Scientist: The target is 8-oxo-dGTP diphosphatase from Planctomycetota.

Target sequence: MPATIAAVAIARTGPSGRPEWLVAQRLPAATFGGFWEWPGGKVEPGESGAQAAARELFEEVGVRVAALDLRPVGTPLHAGPIVLELFWTMAPRDAAPRAIGCAQVRWVQASELVGLTFPPANAPLTERIVALDRLITS

Starting binder: MDLEELVKKAQYRQTKAQVKVALDKGNEKKVEEMKQMLLKGIREARKNPGDPDVIYFDEEDAREMFKKILEDLEKER

The two are predicted to dock like this:
């Protein structure tokens, strides 16, 4: 049975009027410590991918989103026994992300993503968010 | 198609863009730092077999990718 990993990109309208995306930096002691990532983790028994993504977002950065509001970003990525699902939503107006399960959090424009280093498995996810940002801003 | 190839292609594109920015600023030390950080992350992740972070991207892949990126950027000058 494939193990499923679910990640979520939440957006806000930044001061310039352009979308900004929330990224988290892994703790120094973690695998790929100091690299950036999309909040996420393993889907637990009895959970959907969207539910796991919402749960992981809250655990890592303290932002609550409804799993029902999460939208898929493309189709699931299959890597042997591993399935990666990516979701997105607009952040709640009052969202105040904190570094709970990570070293820090940042709101970044898509153009800034090129300056951040992600683990290789995150690379396709980041490309999907860049593509989504272009659709939103066009 | 082959998801291993998708990961390698995405990693190549993103890393090449970062290396180009560093080299445009004359910062070859940053490029070496990027390479060593990636290799370290891969080594640490491989201590946990089945870790999705590195299933399809090992140390040889990283070294070959940086070599190819530097070659490709030189041709584009």
């Amino acid at each position: 049975m494939p193990a499923t990993i679910a990640a979520v990109a939440i957006a806000r309208t930044g001061p310039s009027g352009r979308p900004e995306w929330l990224v988290a930096q892994r703790l120094p002691a973690a695998t790929f410590g100091g690299f950036w990532e999309w909040p996420g983790g393993k889907v637990e028994p009895g959970e959907s991918g969207a539910q796991a993504a919402a749960r992981e977002l809250f655990e890592e950065v303290g932002v609550r989103v409804a799993a029902l509001d999460l939208r898929p970003v493309g189709t699931p990525l299959h890597a042997g026994p591993i399935v990666l699902e990516l979701f997105w939503t607009m952040a709640p107006r009052d969202a105040a992300p904190r570094a709970i399960g990570c070293a820090q959090v940042r709101w970044v424009q898509a153009s800034e993503l090129v300056g951040l280093t992600f683990p290789p498995a995150n690379a396709p996810l980041t490309e999907r968010i860049v593509a989504l940002d272009r659709l939103i801003t066009s | 198609m082959d998801l291993e190839e998708l990961v390698k292609k995405a990693q190549y594109r993103q890393t090449k863009a970062q290396v180009k920015v560093a080299l445009d600023k004359g910062n070859e030390k940053k490029v070496e730092e990027m390479k060593q950080m990636l290799l370290k992350g891969i080594r640490e992740a491989r201590k946990n077999p089945g870790d999705p972070d590195v299933i399809y991207f090992d140390e040889e892949d990283a070294r070959e990718m940086f070599k190819k990126i530097l070659e490709d950027l030189e041709k584009e000058r």

All structures and binding effects here are model predictions, not experimental findings.

What does I42E do in the binder's second helix?

Colleague: It scores far below the starting design, which remains the parent. Ile42 rests against the target's Phe32, whereas the mutant cannot be placed reliably on the target. A charged carboxylate is probably a poor partner for that aromatic ring.

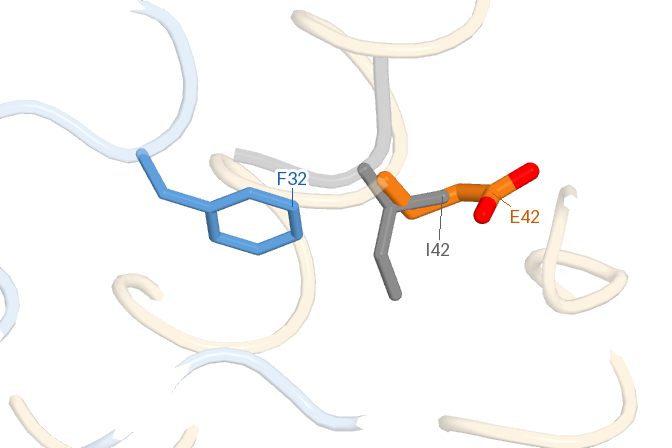
I42E overlaid on the parent's pose near target Phe32, with the old side chain gray, the new one orange and target residues blue. Throughout, dashed lines are the polar contacts of just the one model drawn; some don't hold up in repeat predictions, and the text doesn't count them.

Scientist: And R13K, in the first helix?

Colleague: The calculation strongly disfavors it. Arg13 forms a salt bridge with the target's Glu127, and with lysine the binder's position becomes uncertain. The charge is retained, so arginine's reach or broad guanidinium group may matter.

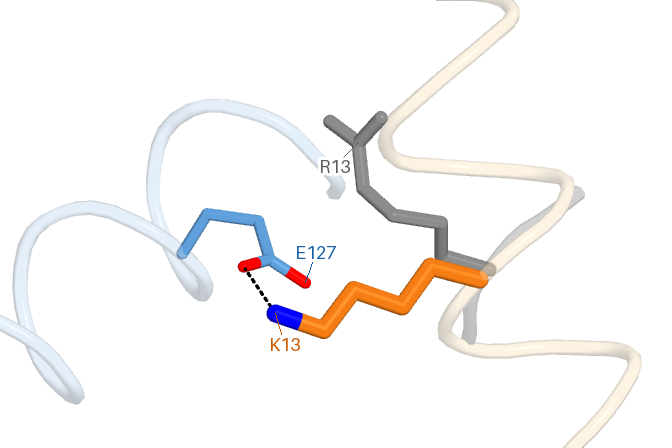
R13K beside target Glu127.

Scientist: What about R13Y with D53M in the third helix?

Colleague: That mutant comes out behind in the prediction. Tyr13 only grazes the target's Glu127. Met53 keeps Asp53's contact with target Phe32 and adds Pro119, but gives up the salt bridge to Arg26. Losing two charge pairs may be costly, though their effects cannot be separated. The binder still docks without Arg13's bridge, so that loss alone does not explain the lysine result.

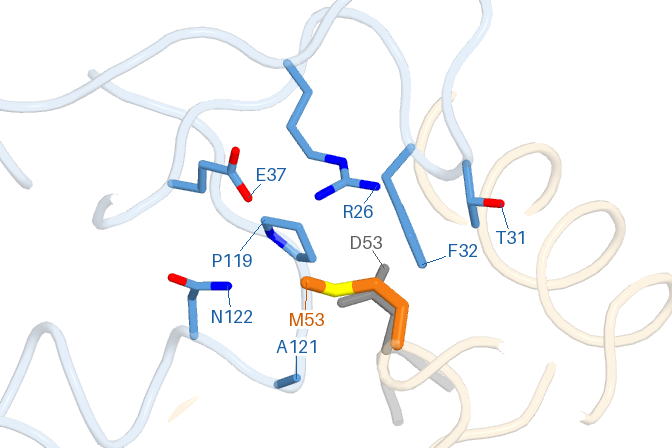
D53M near target Arg26, Phe32 and Pro119.

Scientist: How do Q14T and Q18N fare together in the first helix?

Colleague: They are far inferior by the score. In the parent, Gln14 hydrogen-bonds to the target backbone at Ala123, and Gln18 does so at Val114 and Leu116. The mutant has no dependable placement. Both replacements are shorter and may not reach, but either could be responsible.

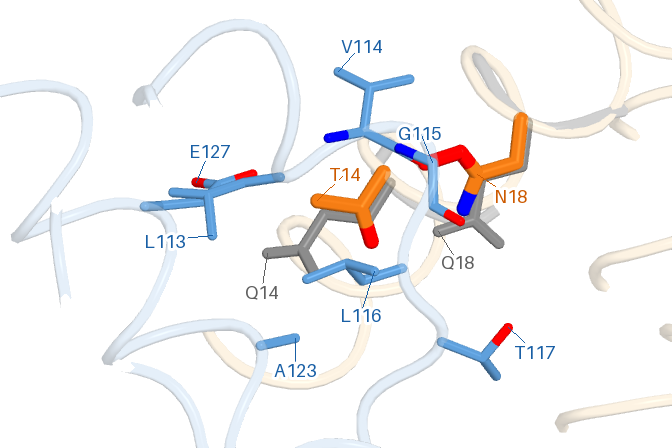
Q14T and Q18N near target Val114, Leu116 and Ala123.

Scientist: What happens with Q14N alone?

Colleague: The modelled interface deteriorates sharply, leaving no convincing docked arrangement. Asparagine keeps the amide but is one methylene shorter, which suggests Gln14 needs its length to bond to the target backbone and lie against Ala123 and Thr126.

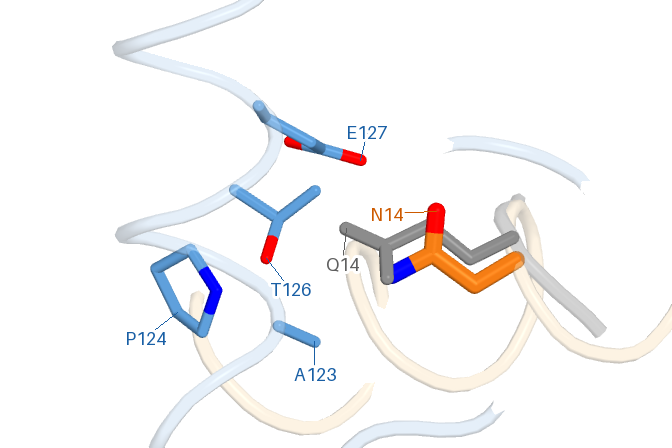
Q14N near target Ala123 and Thr126.

Scientist: Take L38A with I42N, both in the second helix.

Colleague: This mutant falls far behind in the prediction. Leu38 normally covers the target's Pro120 and Ile42 its Phe32; now the binding arrangement is unresolved. Shrinking one side chain and making the other polar plausibly weakens that hydrophobic packing, with each one's share unknown.

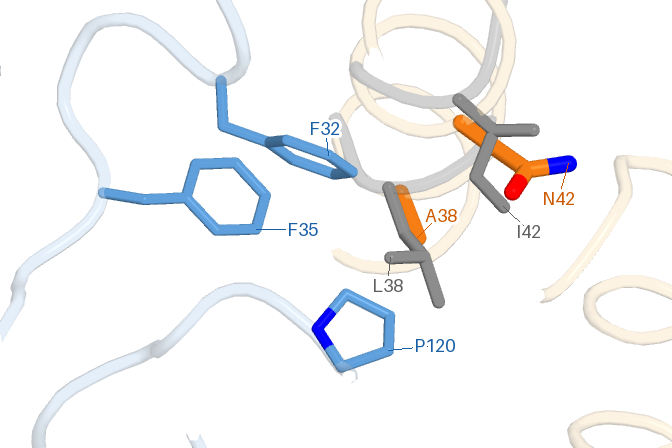
L38A and I42N overlaid on the parent's pose near target Phe32 and Pro120.

Scientist: And Q11M, in the first helix?

Colleague: It comes out ahead in the prediction and becomes the parent. Gln11 touches the target's Pro120, while Met11 touches both Pro120 and Ala123, a nonpolar surface that likely suits a flexible, hydrophobic side chain. Nearby, the binder's Gln14 shifts its backbone hydrogen bond from target Ala123 to Phe118, and Gln18 gains a hydrogen bond to target Thr117.

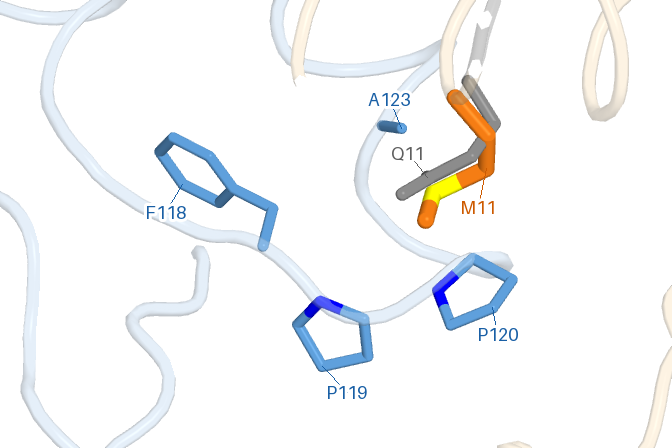
Q11M near target Pro120 and Ala123.

Scientist: What does V7A do, one turn earlier?

Colleague: The modelled interface improves, so this substitution is carried forward too. Val7 contacts the target's Pro120 and Pro124, and Ala7 only Pro120. However, the binder's Met1 and Leu3 gain backbone-to-backbone hydrogen bonds with target His78, and Leu3 reaches Leu84. The smaller side chain may let the binder's N-terminus settle against that target strand.

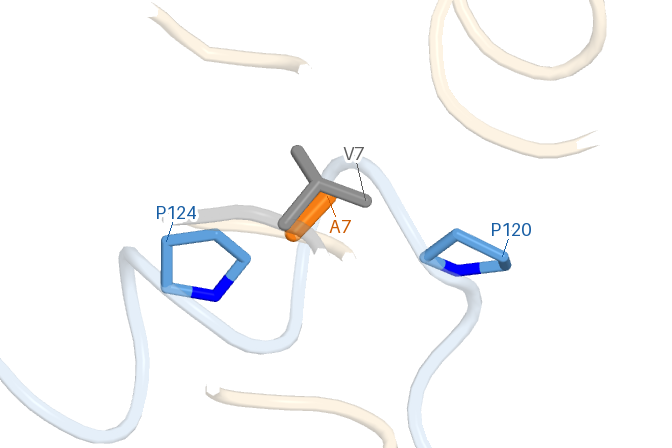
V7A beside target Pro120 and Pro124.

Scientist: How about M11R with R13N?

Colleague: The pair scores far below the parent and yields no trustworthy complex. It puts a charge where Met11 meets the target's nonpolar Pro120 and Ala123, and removes the arginine that pairs with target Glu127. Either change could account for the drop.

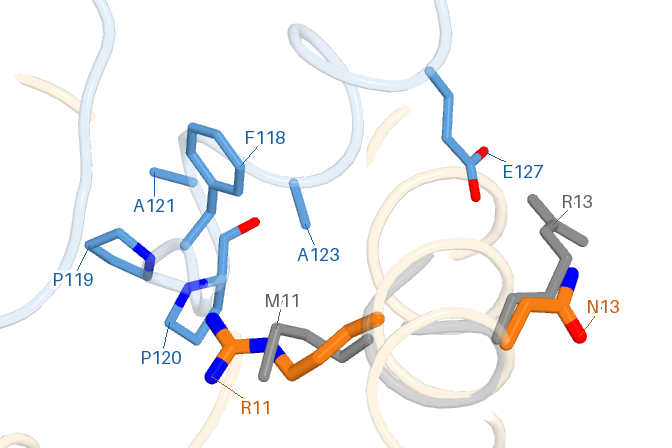
M11R and R13N overlaid on the parent's pose near target Pro120, Ala123 and Glu127.

Scientist: What does the calculation make of I42L?

Colleague: It scores about level with the parent, which stays. Leucine rests against the target's Phe32 just as isoleucine does. Alongside the glutamate and asparagine mutants, this suggests hydrophobic character matters more here than exact branching.

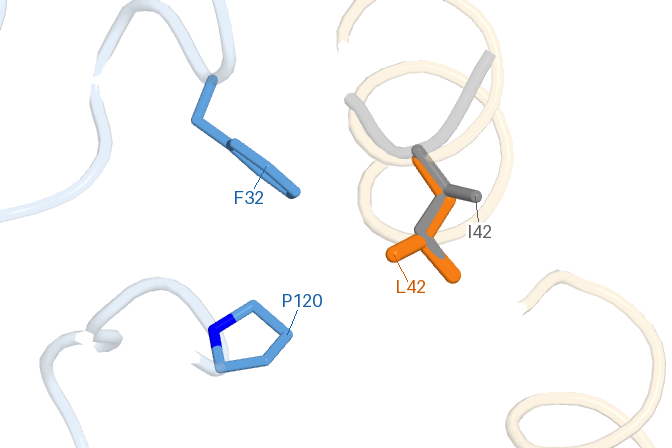
I42L near target Phe32 and Pro120.

Scientist: And Q14V with N48Q, in the loop after the second helix?

Colleague: That combination is heavily disfavored by the calculation. Gln14 lies against the target's Thr117 and Phe118 and bonds to the latter's backbone, while Val14 merely brushes Val114 and Leu116. The binder's Gln18 also loses its bond to Thr117. Gln48 turns Asn48's faint contact with target Thr31 into a hydrogen bond, without compensating. Given Q14N, valine is the likelier cause, though it is not isolated here.

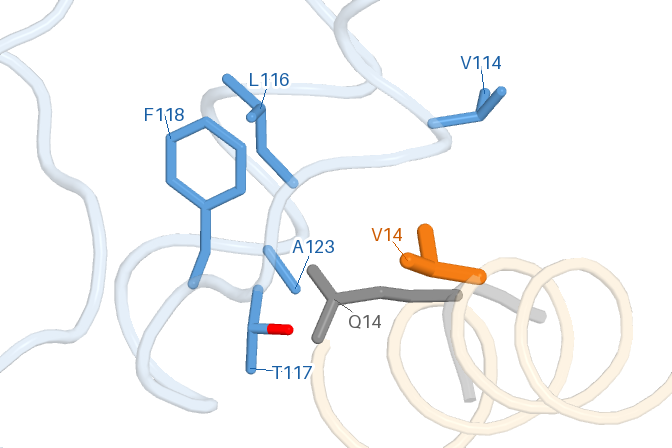
Q14V near target Val114, Leu116, Thr117 and Phe118.

Scientist: What about E44R in the second helix?

Colleague: The prediction is essentially unchanged, and the parent is kept. Glu44 skims the target's Ala30, Thr31 and Phe32, whereas Arg44 settles against Thr31. Neither forms a salt bridge with the target, which may be why reversing the charge matters so little.

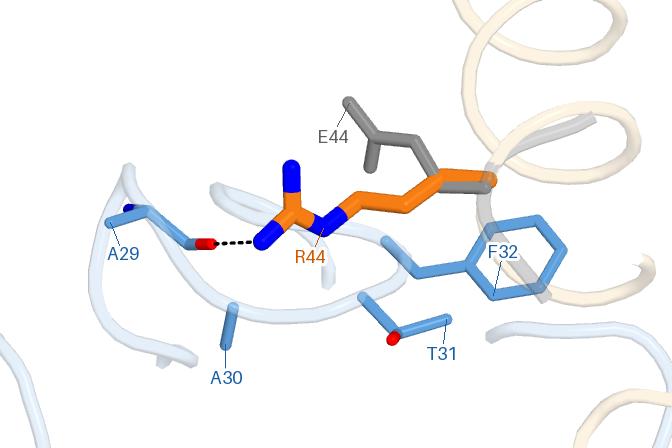
E44R near target Ala30, Thr31 and Phe32.

Scientist: Consider M37N in the second helix with Y56A in the third.

Colleague: This mutant is superior by the score and becomes the parent. Asn37 retains little of Met37's contact with the target's Phe35, and Ala56 has no lasting target contact, where Tyr56 meets Ala79, Ile82 and Ala121. Instead, the binder's Leu3 and Pro52 reach Ala121, and Asp53 bonds to its backbone while losing the bridge to target Arg26. Removing the bulky ring may make room around Ala121, but neither substitution can be credited alone.

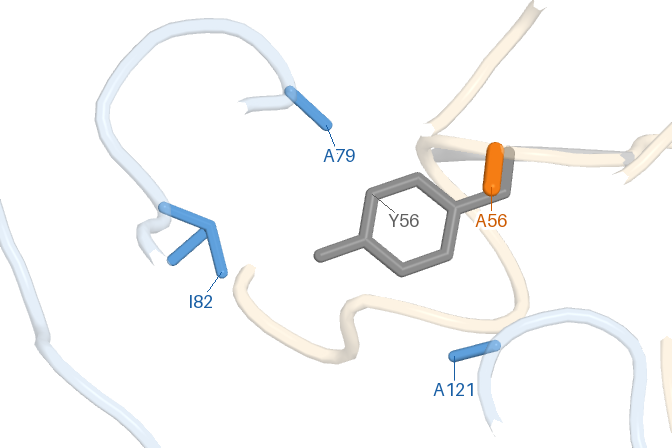
Y56A near target Ala79, Ile82 and Ala121.

Scientist: What follows from Q18R with A56L?

Colleague: The modelled interface deteriorates. Arg18 keeps the hydrogen bond to the target's Thr117 and touches Gly115, but lacks Gln18's backbone bonds to Val114 and Leu116. Leu56 contacts target Pro120 and Ala121, while the binder's Leu3 loses Ala121 and Ile55 loses Ala79. Missing hydrogen bonds, renewed crowding or both could be responsible.

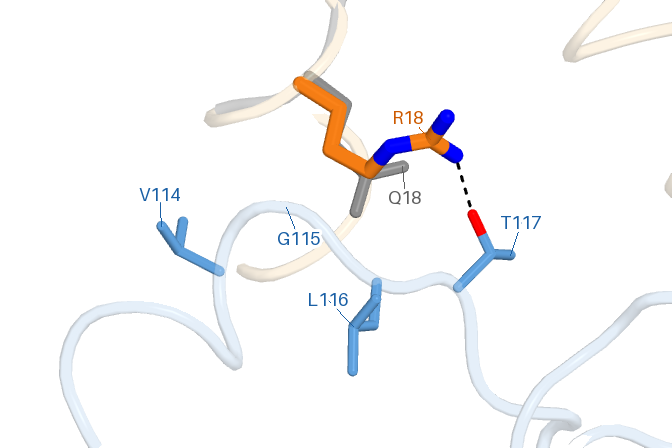
Q18R near target Val114, Gly115, Leu116 and Thr117.

Scientist: And A7V, restoring the original residue?

Colleague: It is inferior by the score, so Ala7 stays. Valine regains the target's Pro124, but the binder's Met1 loses its backbone bonds to Pro76 and His78, and Leu3 loses Leu84. This mirrors V7A and supports the inference that bulk here hinders N-terminal pairing.

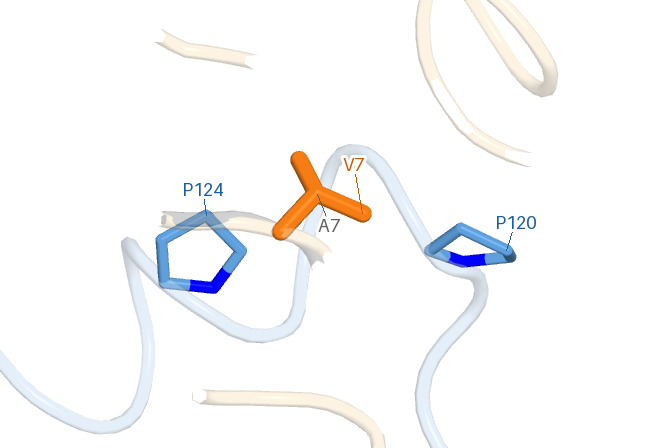
A7V beside target Pro120 and Pro124.

Scientist: How does P52V fare in the third helix?

Colleague: It roughly ties with the parent and is not carried forward. Pro52 touches the target's Ala121, whereas Val52 touches its Gly41 and Lys42. The binder's Asp53 trades its backbone bond with Ala121 for the Arg26 salt bridge, so the gains and losses may cancel.

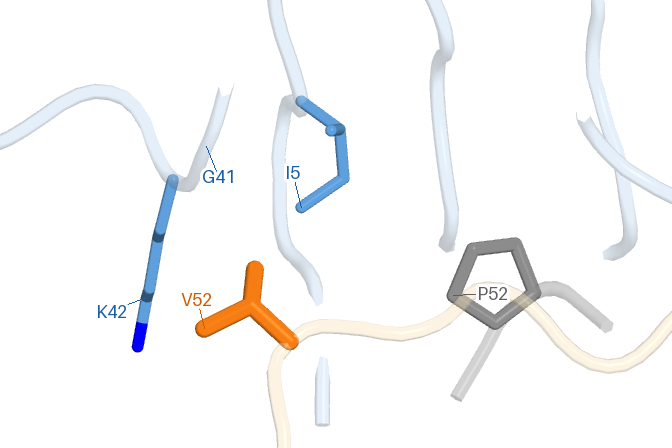
P52V near target Ile5, Gly41 and Lys42, with the parent overlaid on the new pose.

Scientist: Which design is best overall?

Colleague: The one carrying V7A, Q11M, M37N and Y56A. It scores far above the start, and its interface is predicted with confidence.

Final binder: MDLEELAKKAMYRQTKAQVKVALDKGNEKKVEEMKQNLLKGIREARKNPGDPDVIAFDEEDAREMFKKILEDLEKER

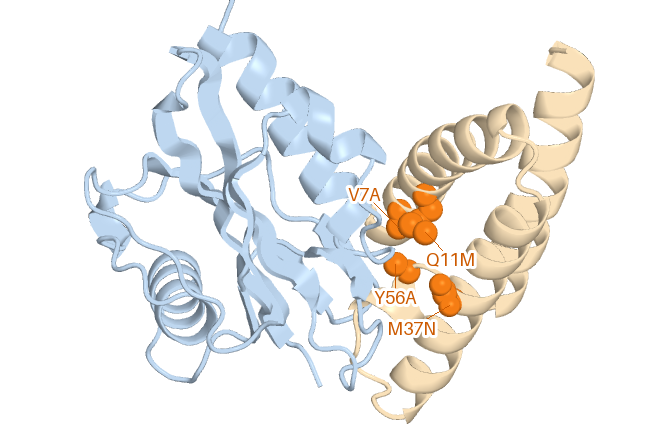
The final complex, with the target pale blue, the binder pale orange and the side chains that differ from the start as orange spheres.

Scientist: What does this target want from a binder?

Colleague: The predictions favor nonpolar cover for the target's Pro120 and Ala123: the binder's Met11 meets both, with Leu38 and Phe57 also on Pro120. They favor isoleucine or leucine at binder position 42, against target Phe32. Among polar contacts, they favor the binder's Arg13 opposite target Glu127, and glutamines at 14 and 18 bonding to the target backbone from Val114 to Phe118, though position 18 is never varied alone.

Small side chains also have a place. Binder Ala7 appears to let Met1 and Leu3 pair with the target strand at His78, and Ala56, favored together with Asn37, may leave room around target Ala121. Binder positions 44 and 52 tolerate the substitutions tried. The predictions argue against charge at 42, even lysine at 13, shorter side chains at 14, and added bulk at 7 and possibly 56.